Side-chain recognition between a minibinder and ribosomal protein uS4

The target was uS4 from Pseudomonadota, an RNA-binding protein of the small ribosomal subunit. Its site combined helices rich in arginine and lysine with two loops that carried exposed hydrophobic side chains. The binder was a helical miniprotein of 65 residues.

Target sequence: MQLREKQKVRRIYGVLEKQFRNYYKEAARLKGATGENLLQLLECRLDNVVYRMGFGSTRAEARQLVAHKGILINNAVVNIPSYQVKPGDVVSIREKAKKQLRVQAALSLAEQRGEPVWIEVNNEKLEGTFKAKPERADLSSEINENLIVELYSK

Starting binder sequence: GDAERLAHFERIYVKDIDDAYDVIVELTKKKRAGTLEEFEAEQLALAITDYRDDTKNLRELRAKM

A model of the two together, with the target as the first chain:
């Protein structure tokens, strides 16, 4: 159960095993609930934030868009999928990347998903504001992060 | 400043490249031994992509420094 839960969450966010273990170590070092801290570290990844904003149909597509210089944070290119987005950061799509048909398809699908409460998106400008780190209540109830914490705490 | 920002990005790239490299080395051994599982094949493909992209982007970053 513990290992399956870890692999489920790792696969959701598309993170390498060593990166995931490093996130656990940091989550345990920070004040607060380790499980919630872990989920917030994963949610703050730029590739995930781009997906949440609707700029990629999948997190994998969002990661590619980031890595290939399609994404700006506060009007500067950030091409690091693992970059930790901070509250107040404005994430936008570089003008050249806006023409890609896959980005337009992603925006259509994102309308169906609904906008996360910690994010605000302007679909005309293709800009999103990361307003705050998500609280645990705002994240999927199907993730049992305590199982992951138990796995690593041995 | 701007120099501190570039140095910060460099540290992230170096760490991500090291993490991807370690995964590539480990999983390539399993692939050669015939013990690579489907889940691990997905991880290996991701690590190779990360390694390639991050290495290219790090070189470009360092050219600005």
């Amino acid at each position: 159960m513990q290992l399956r839960e870890k692999q489920k969450v790792r696969r959701i966010y598309g993170v390498l095993e060593k990166q995931f273990r490093n996130y656990y170590k940091e989550a345990a070092r920070l004040k607060g609930a380790t499980g919630e801290n872990l989920l917030q570290l994963l949610e703050c990844r730029l590739d995930n934030v781009v997906y949440r904003m609707g700029f990629g149909s999948t997190r994998a597509e969002a990661r590619q868009l980031v890595a290939h210089k399609g994404i700006l944070i506060n009007n500067a290119v950030v091409n690091i999928p693992s970059y930790q987005v901070k509250p107040g950061d404005v994430v936008s799509i570089r003008e050249k990347a806006k023409k890609q048909l896959r980005v337009q398809a992603a925006l259509s699908l994102a309308e169906q998903r609904g906008e996360p409460v910690w994010i605000e998106v302007n679909n005309e400008k293709l800009e999103g504001t990361f307003k705050a780190k998500p609280e645990r209540a705002d994240l999927s109830s199907e993730i049992n992060e305590n199982l992951i914490v138990e796995l690593y705490s041995k | 400043g701007d120099a501190e920002r570039l140095a910060h990005f460099e540290r992230i790239y170096v760490k991500d490249i090291d993490d991807a490299y370690d995964v590539i080395v480990e999983l390539t051994k399993k692939k050669r031994a015939g013990t690579l599982e489907e889940f691990e094949a997905e991880q290996l493909a991701l690590a190779i992509t990360d390694y390639r992209d991050d290495t290219k982007n790090l070189r470009e970053l360092r050219a600005k420094m």

One target loop presented L16, near the basic residues R10, R11, K18 and R63, and the other ran from A76 to Y83 around I80. Both binder helices lay across this surface. Each step altered the parent sequence, meaning the best design up to that point, and was compared with it. All structures and changes in binding described here were computed, and none was measured at the bench.

Once D19N was in the binder's first helix, predicted affinity was lower. The aspartate had rested against target K18 and Q19 and formed a salt bridge with the lysine. Asparagine, similar in shape but neutral, touched the same residues without the bridge, which suggested that the charge itself mattered in this parent. D19 was retained.

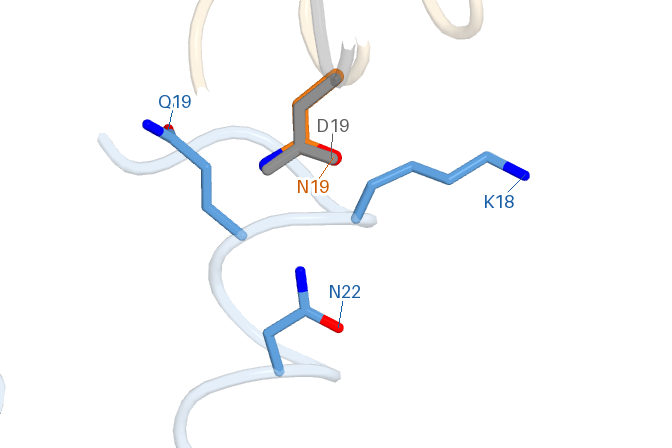
Binder substitution D19N near target K18, Q19 and N22, with the old side chain in gray, the new one in orange and target residues in blue. Dashes in these pictures mark polar contacts in a single prediction; the description keeps to bonds found in a majority of the models.

In mutant D22G, computed binding to the target was roughly preserved. Glycine removed another first-helix salt bridge to target K18, and binder N57 lost its hydrogen bond to target N79. This bridge appeared more dispensable than that of binder D19, but with no gain the parent sequence stood.

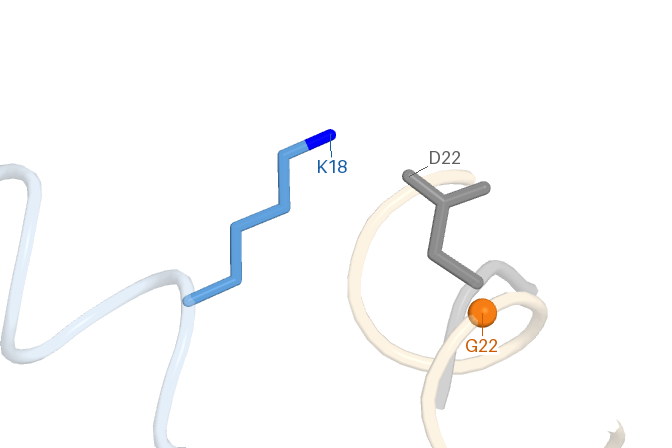
Binder substitution D22G beside target K18.

Relative to the parent sequence, D16N was predicted to bind worse and was set aside. Both side chains hydrogen-bonded from the first helix to target S82. Elsewhere, binder Q43 gained contact with target R10, while binder D19 lost target Q19 and binder N57 its bond to target N79. A charged carboxylate may have been the stronger partner for the serine, although those other shifts could have contributed.

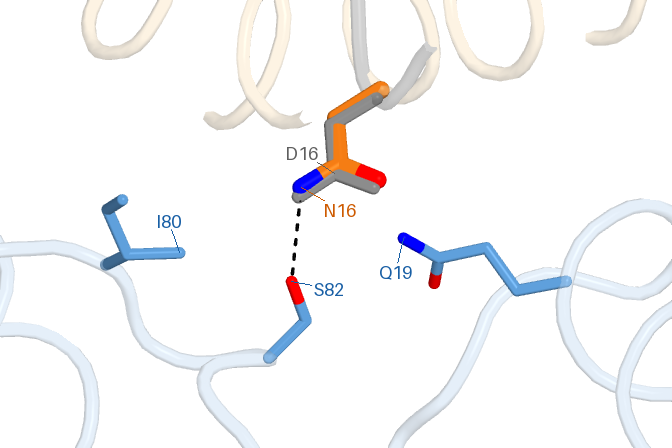
Binder substitution D16N with target Q19, I80 and S82.

When A47W was introduced into the second helix, modelled binding was greatly weakened. Alanine had sat directly against target L16, whereas the tryptophan variant could not be placed reliably on the target. The likely cause was that an indole ring did not fit a space suited to a methyl group. Alanine stayed.

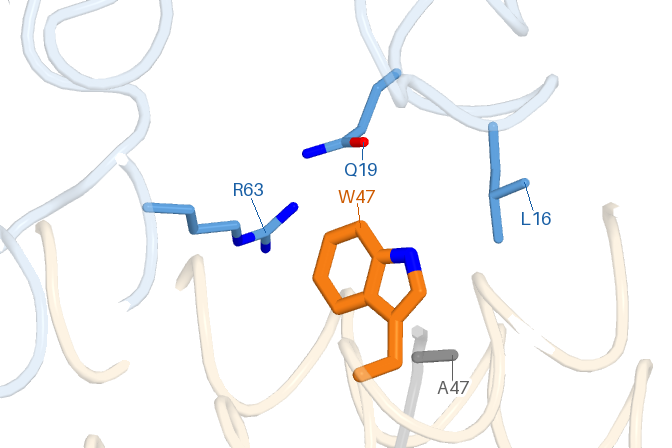
Binder substitution A47W with target L16, Q19 and R63.

The binder was next altered by F9M, and its predicted grip remained much as it was. The first-helix phenylalanine had covered target V78, I80 and Y83, of which methionine reached only I80, and several contacts shifted elsewhere. The broad aromatic footprint thus seemed unnecessary, though the substitution offered no advantage and was not kept.

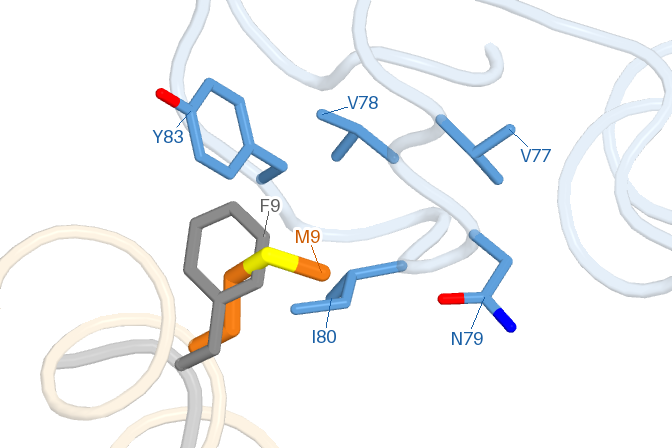
Binder substitution F9M with target V78, I80 and Y83.

With R5Q in the sequence, expected affinity was about the same, and the parent sequence continued. This arginine, early in the first helix, had only grazed target A76, V77 and V78, and glutamine made no lasting contact. The bond from binder N57 to target N79 again disappeared without evident cost.

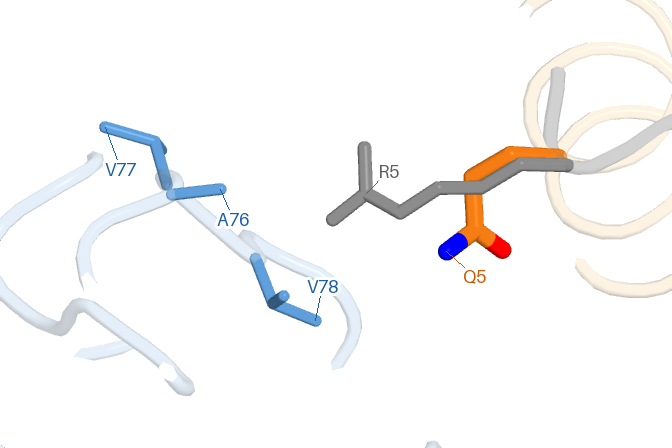
Binder substitution R5Q near target A76, V77 and V78.

Mutant I12W showed sharply diminished binding in the calculation and was discarded. Isoleucine in the first helix had leaned on target I80, while tryptophan spread over target I80, S82, Y83 and Q84. The added contacts did not explain the loss. Possibly the large ring could be accommodated only by straining the fit of helix to loop.

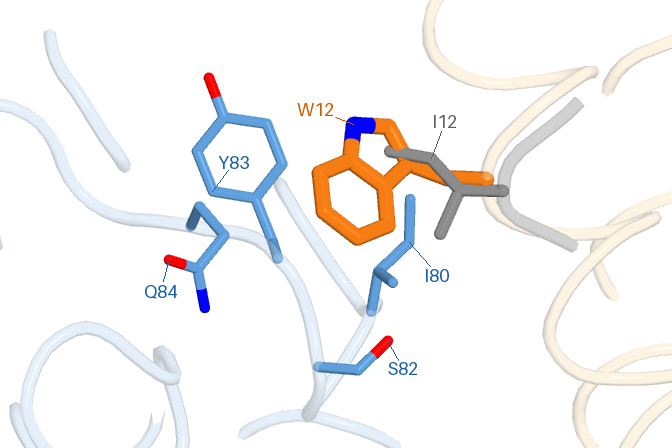
Binder substitution I12W with target I80, S82, Y83 and Q84.

Compared with the parent sequence, a variant carrying D50A and D54N in the second helix was predicted to bind better. Alanine gave up a salt bridge to target R63 and found no stable partner, while N54 brushed target P81 where the aspartate had made no lasting contact. Binder N57 also lost its bond to target N79.

These contacts offered no clear reason for a gain. One possibility was that the carboxylates cost more to strip of water than they repaid at the interface, which can happen even in a salt bridge. Neither substitution was examined alone, and both passed into the new parent sequence.

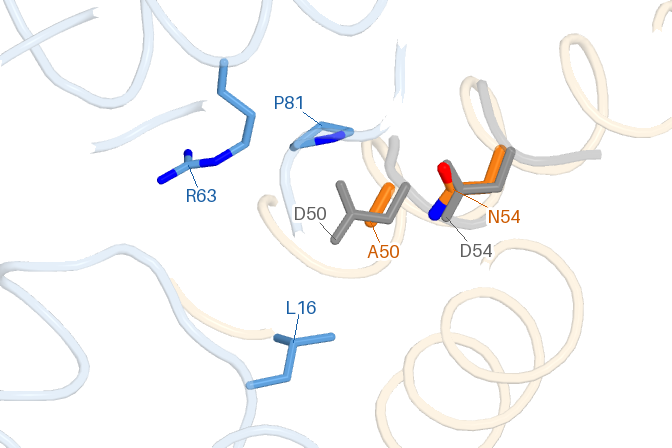
Binder substitutions D50A and D54N with target L16, R63 and P81.

When Y13L was introduced into that parent, predicted binding improved. Tyrosine in the first helix had touched target I80 and hydrogen-bonded to target N79. Leucine kept only the hydrophobic contact, but binder N57 recovered its bond to target N79, and binder Q43 bonded to the backbone of target E17. The smaller side chain may have let the second helix settle more favorably. L13 was carried forward.

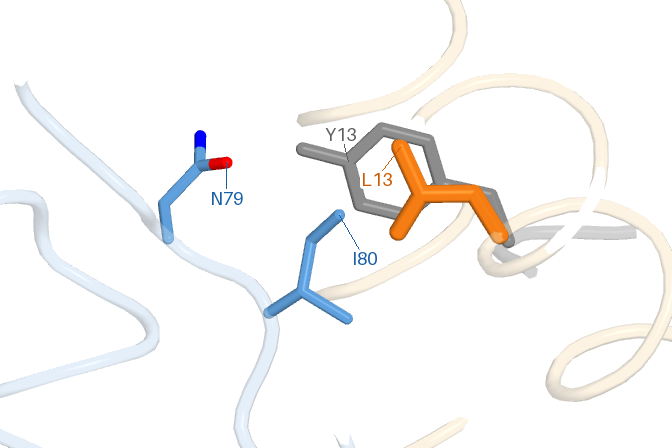
Binder substitution Y13L beside target N79 and I80.

The second helix was then altered by Q43D and D53N, which left the modelled grip about as it was. Glutamine had contacted target R10 and L16 and bonded to the backbone of target E17; the shorter aspartate exchanged these for a salt bridge to R10. Binder position 53 lay against target A67 in either form. The gains and losses may have offset one another, and the pair was not adopted.

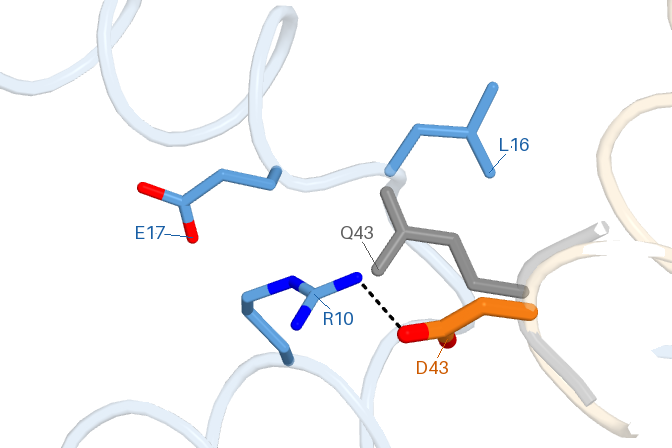
Binder substitution Q43D with target R10, L16 and E17.

Once R5D was in the sequence, computed affinity was far lower. In the current parent, the arginine donated a hydrogen bond to the backbone of target V77. Aspartate lost this bond, and binder F9 drew away from target V78. Since glutamine had been tolerated earlier, a negative charge near the loop's backbone carbonyls was a likelier cause than the absence of arginine. R5 remained.

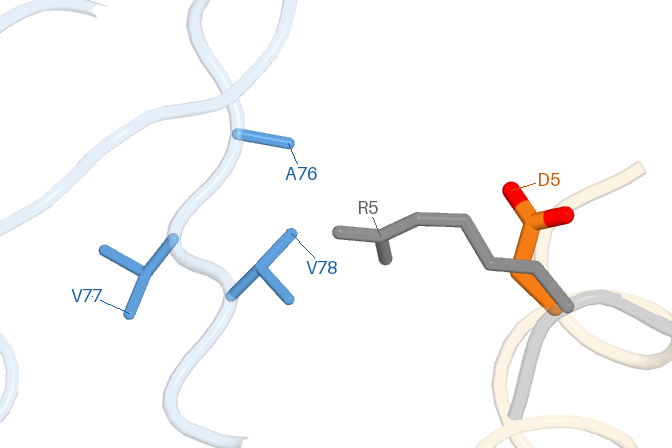
Binder substitution R5D near target A76, V77 and V78.

In mutant V23A, predicted binding was enhanced, and this design became the parent sequence. Alanine in the first helix still met target L16. New packing appeared between binder D19 and target Q19, binder D22 and target K18, and binder F39 and target R10. Against this, binder D19 lost its salt bridge to target K18, and binder Q43 its bond to target E17. Alanine favors a helix more than branched valine does, and its smaller size may also have allowed a closer approach.

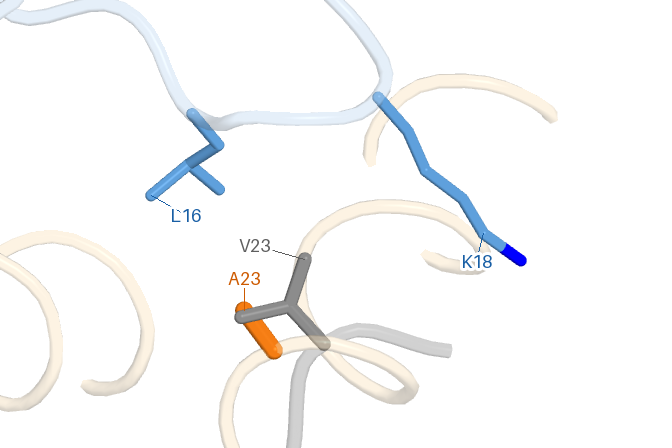
Binder substitution V23A with target L16 and K18.

Relative to the new parent, A45V was expected to bind about equally well and was not retained. Neither side chain at this second-helix position engaged the target steadily, which presumably explained why the extra bulk mattered so little.

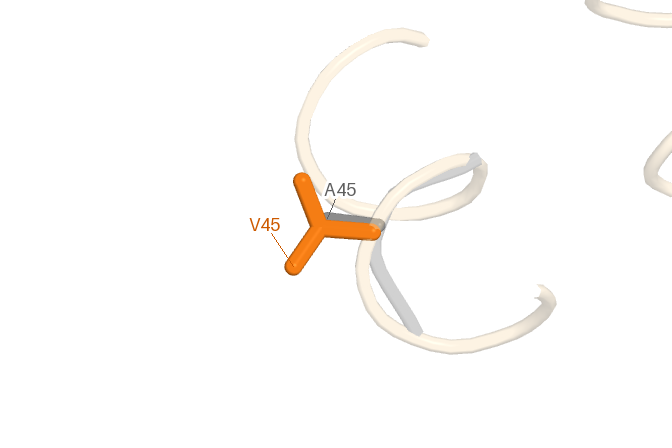
Binder substitution A45V, with no target residue close enough to be drawn.

When A47G was introduced, computed binding was essentially unchanged. Glycine only skimmed target L16, where alanine had been seated against it. Taken with the tryptophan result, this suggested that the position needed to be small more than it needed a methyl contact. The parent sequence kept its alanine.

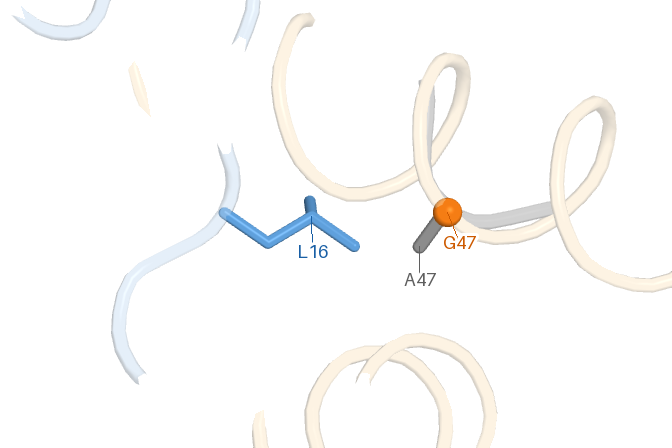
Binder substitution A47G beside target L16.

The next step combined R5M and D22E, and the binder's predicted hold stayed about level. Methionine gave up the backbone bond to target V77, while glutamate reproduced both the packing and the salt bridge with target K18. Neither was taken forward. Barring compensation between the two, the result supported the view that position 5 accepted a neutral residue more readily than an acid.

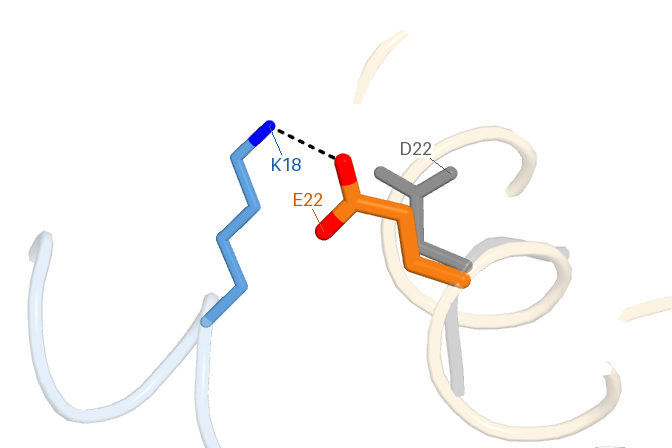
Binder substitution D22E beside target K18.

With L13M in place, modelled affinity was little changed, and leucine was kept. Methionine lay against target I80 as leucine had, although binder N57 lost a hydrogen bond to the backbone of target N79. Either medium-sized hydrophobic side chain apparently suited this patch.

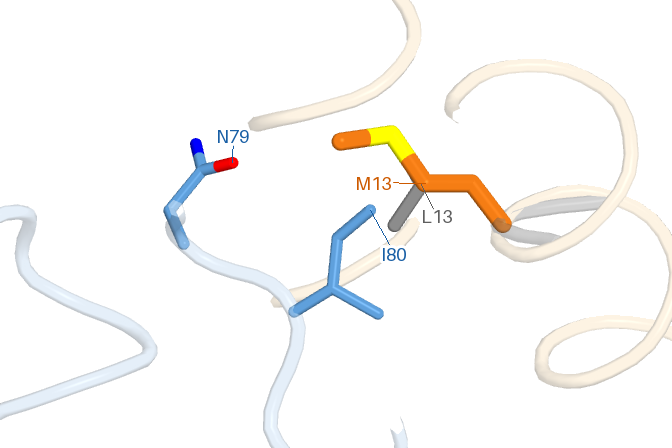
Binder substitution L13M beside target N79 and I80.

In the double mutant carrying Q43E and N57I, predicted binding was diminished. Glutamate replaced a hydrogen bond to target R10 with a salt bridge, and also reached target L16 and the E17 backbone. Isoleucine touched target A67 and N79 but could not reproduce the asparagine's hydrogen bonds to both backbones and to the N79 side chain. Binder I12, A23 and F39 also lost contact with target I80, L16 and R10, respectively.

Loss of the polar network at position 57 was a plausible cause, since a nonpolar side chain can cover backbone groups without satisfying them. The two effects were not separated, however, and both substitutions were dropped.

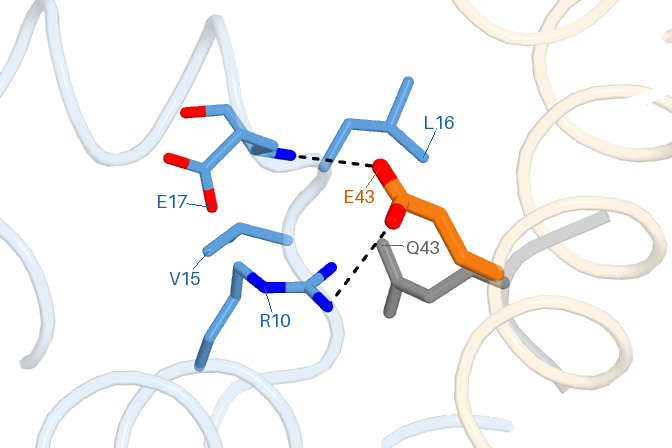
Binder substitution Q43E with target R10, V15, L16 and E17.

Against the parent sequence, F9R was predicted to bind about the same. Arginine left target V78 and Y83, stayed on I80 and added a hydrogen bond to the V77 backbone. Its long aliphatic stem and polar tip may together have stood in for the ring. Phenylalanine remained in the parent.

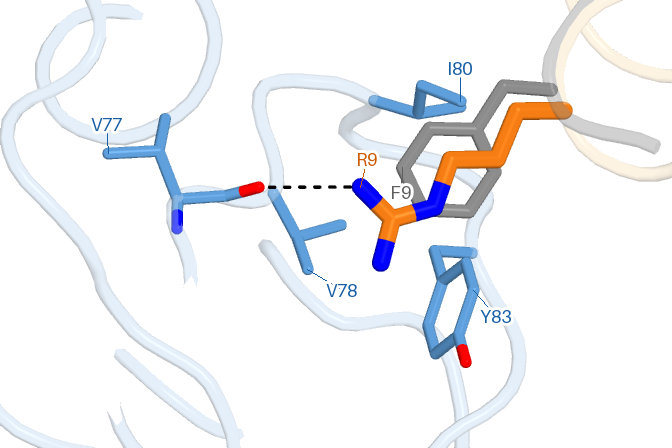
Binder substitution F9R with target V77, V78, I80 and Y83.

When D22Y and E60D were introduced together, expected binding was largely unaffected, and the parent sequence stood. Tyrosine lay along target K18 without a salt bridge, again suggesting that the charge at position 22 was optional. Near the end of the second helix, the shorter aspartate maintained the bridge to target K69, although binder K56 now lay close to that like charge.

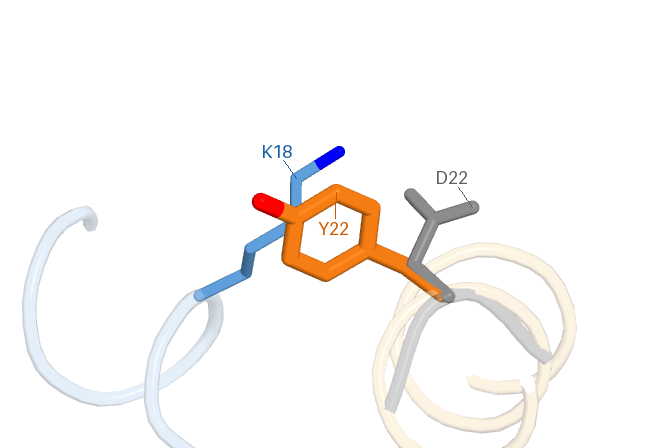
Binder substitution D22Y beside target K18.

The best design of the series carried Y13L, V23A, D50A and D54N. It was predicted to bind far better than the starting design, and its interface was modelled with confidence.

Final binder sequence: GDAERLAHFERILVKDIDDAYDAIVELTKKKRAGTLEEFEAEQLALAITAYRDNTKNLRELRAKM

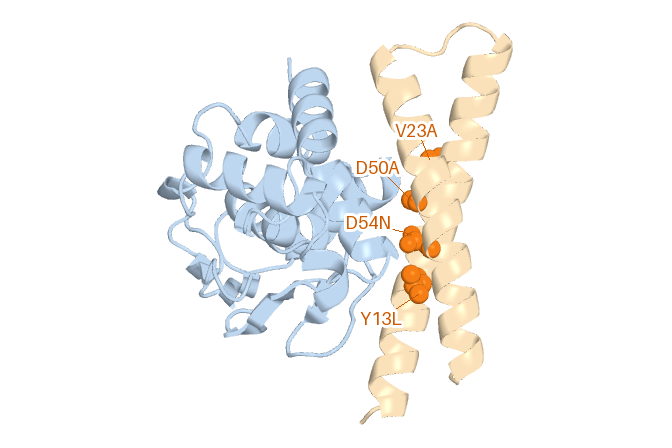
The final complex, with the target in pale blue, the binder in pale orange and the side chains that differ from the start as orange spheres.

Overall, the predictions favored a binder that met the target's hydrophobic loops with side chains of modest size. Around target I80, this meant isoleucine at binder position 12 and leucine or methionine at 13, while position 9 accepted phenylalanine, methionine or arginine, all of which reached I80. Around target L16, it meant alanine at 23 and alanine or glycine at 47. Binder L46 and F39 supplied further packing, though neither was varied.

Polar contacts bordered these patches. Aspartate was preferred to asparagine at binder position 16, facing target S82, and in the starting design at 19, facing target K18. Binder N57 bonded to target A67 and N79 and seemed worth keeping, on the evidence of a paired substitution. Binder acids at 22, 42 and 60 paired with target K18, R11 and K69, yet this basic site did not reward every acid: the charge at 22 was dispensable, and neutral residues at 50 and 54 were favored as a pair. The changes that the predictions most strongly disfavored were tryptophan at 12 or 47 and aspartate at 5.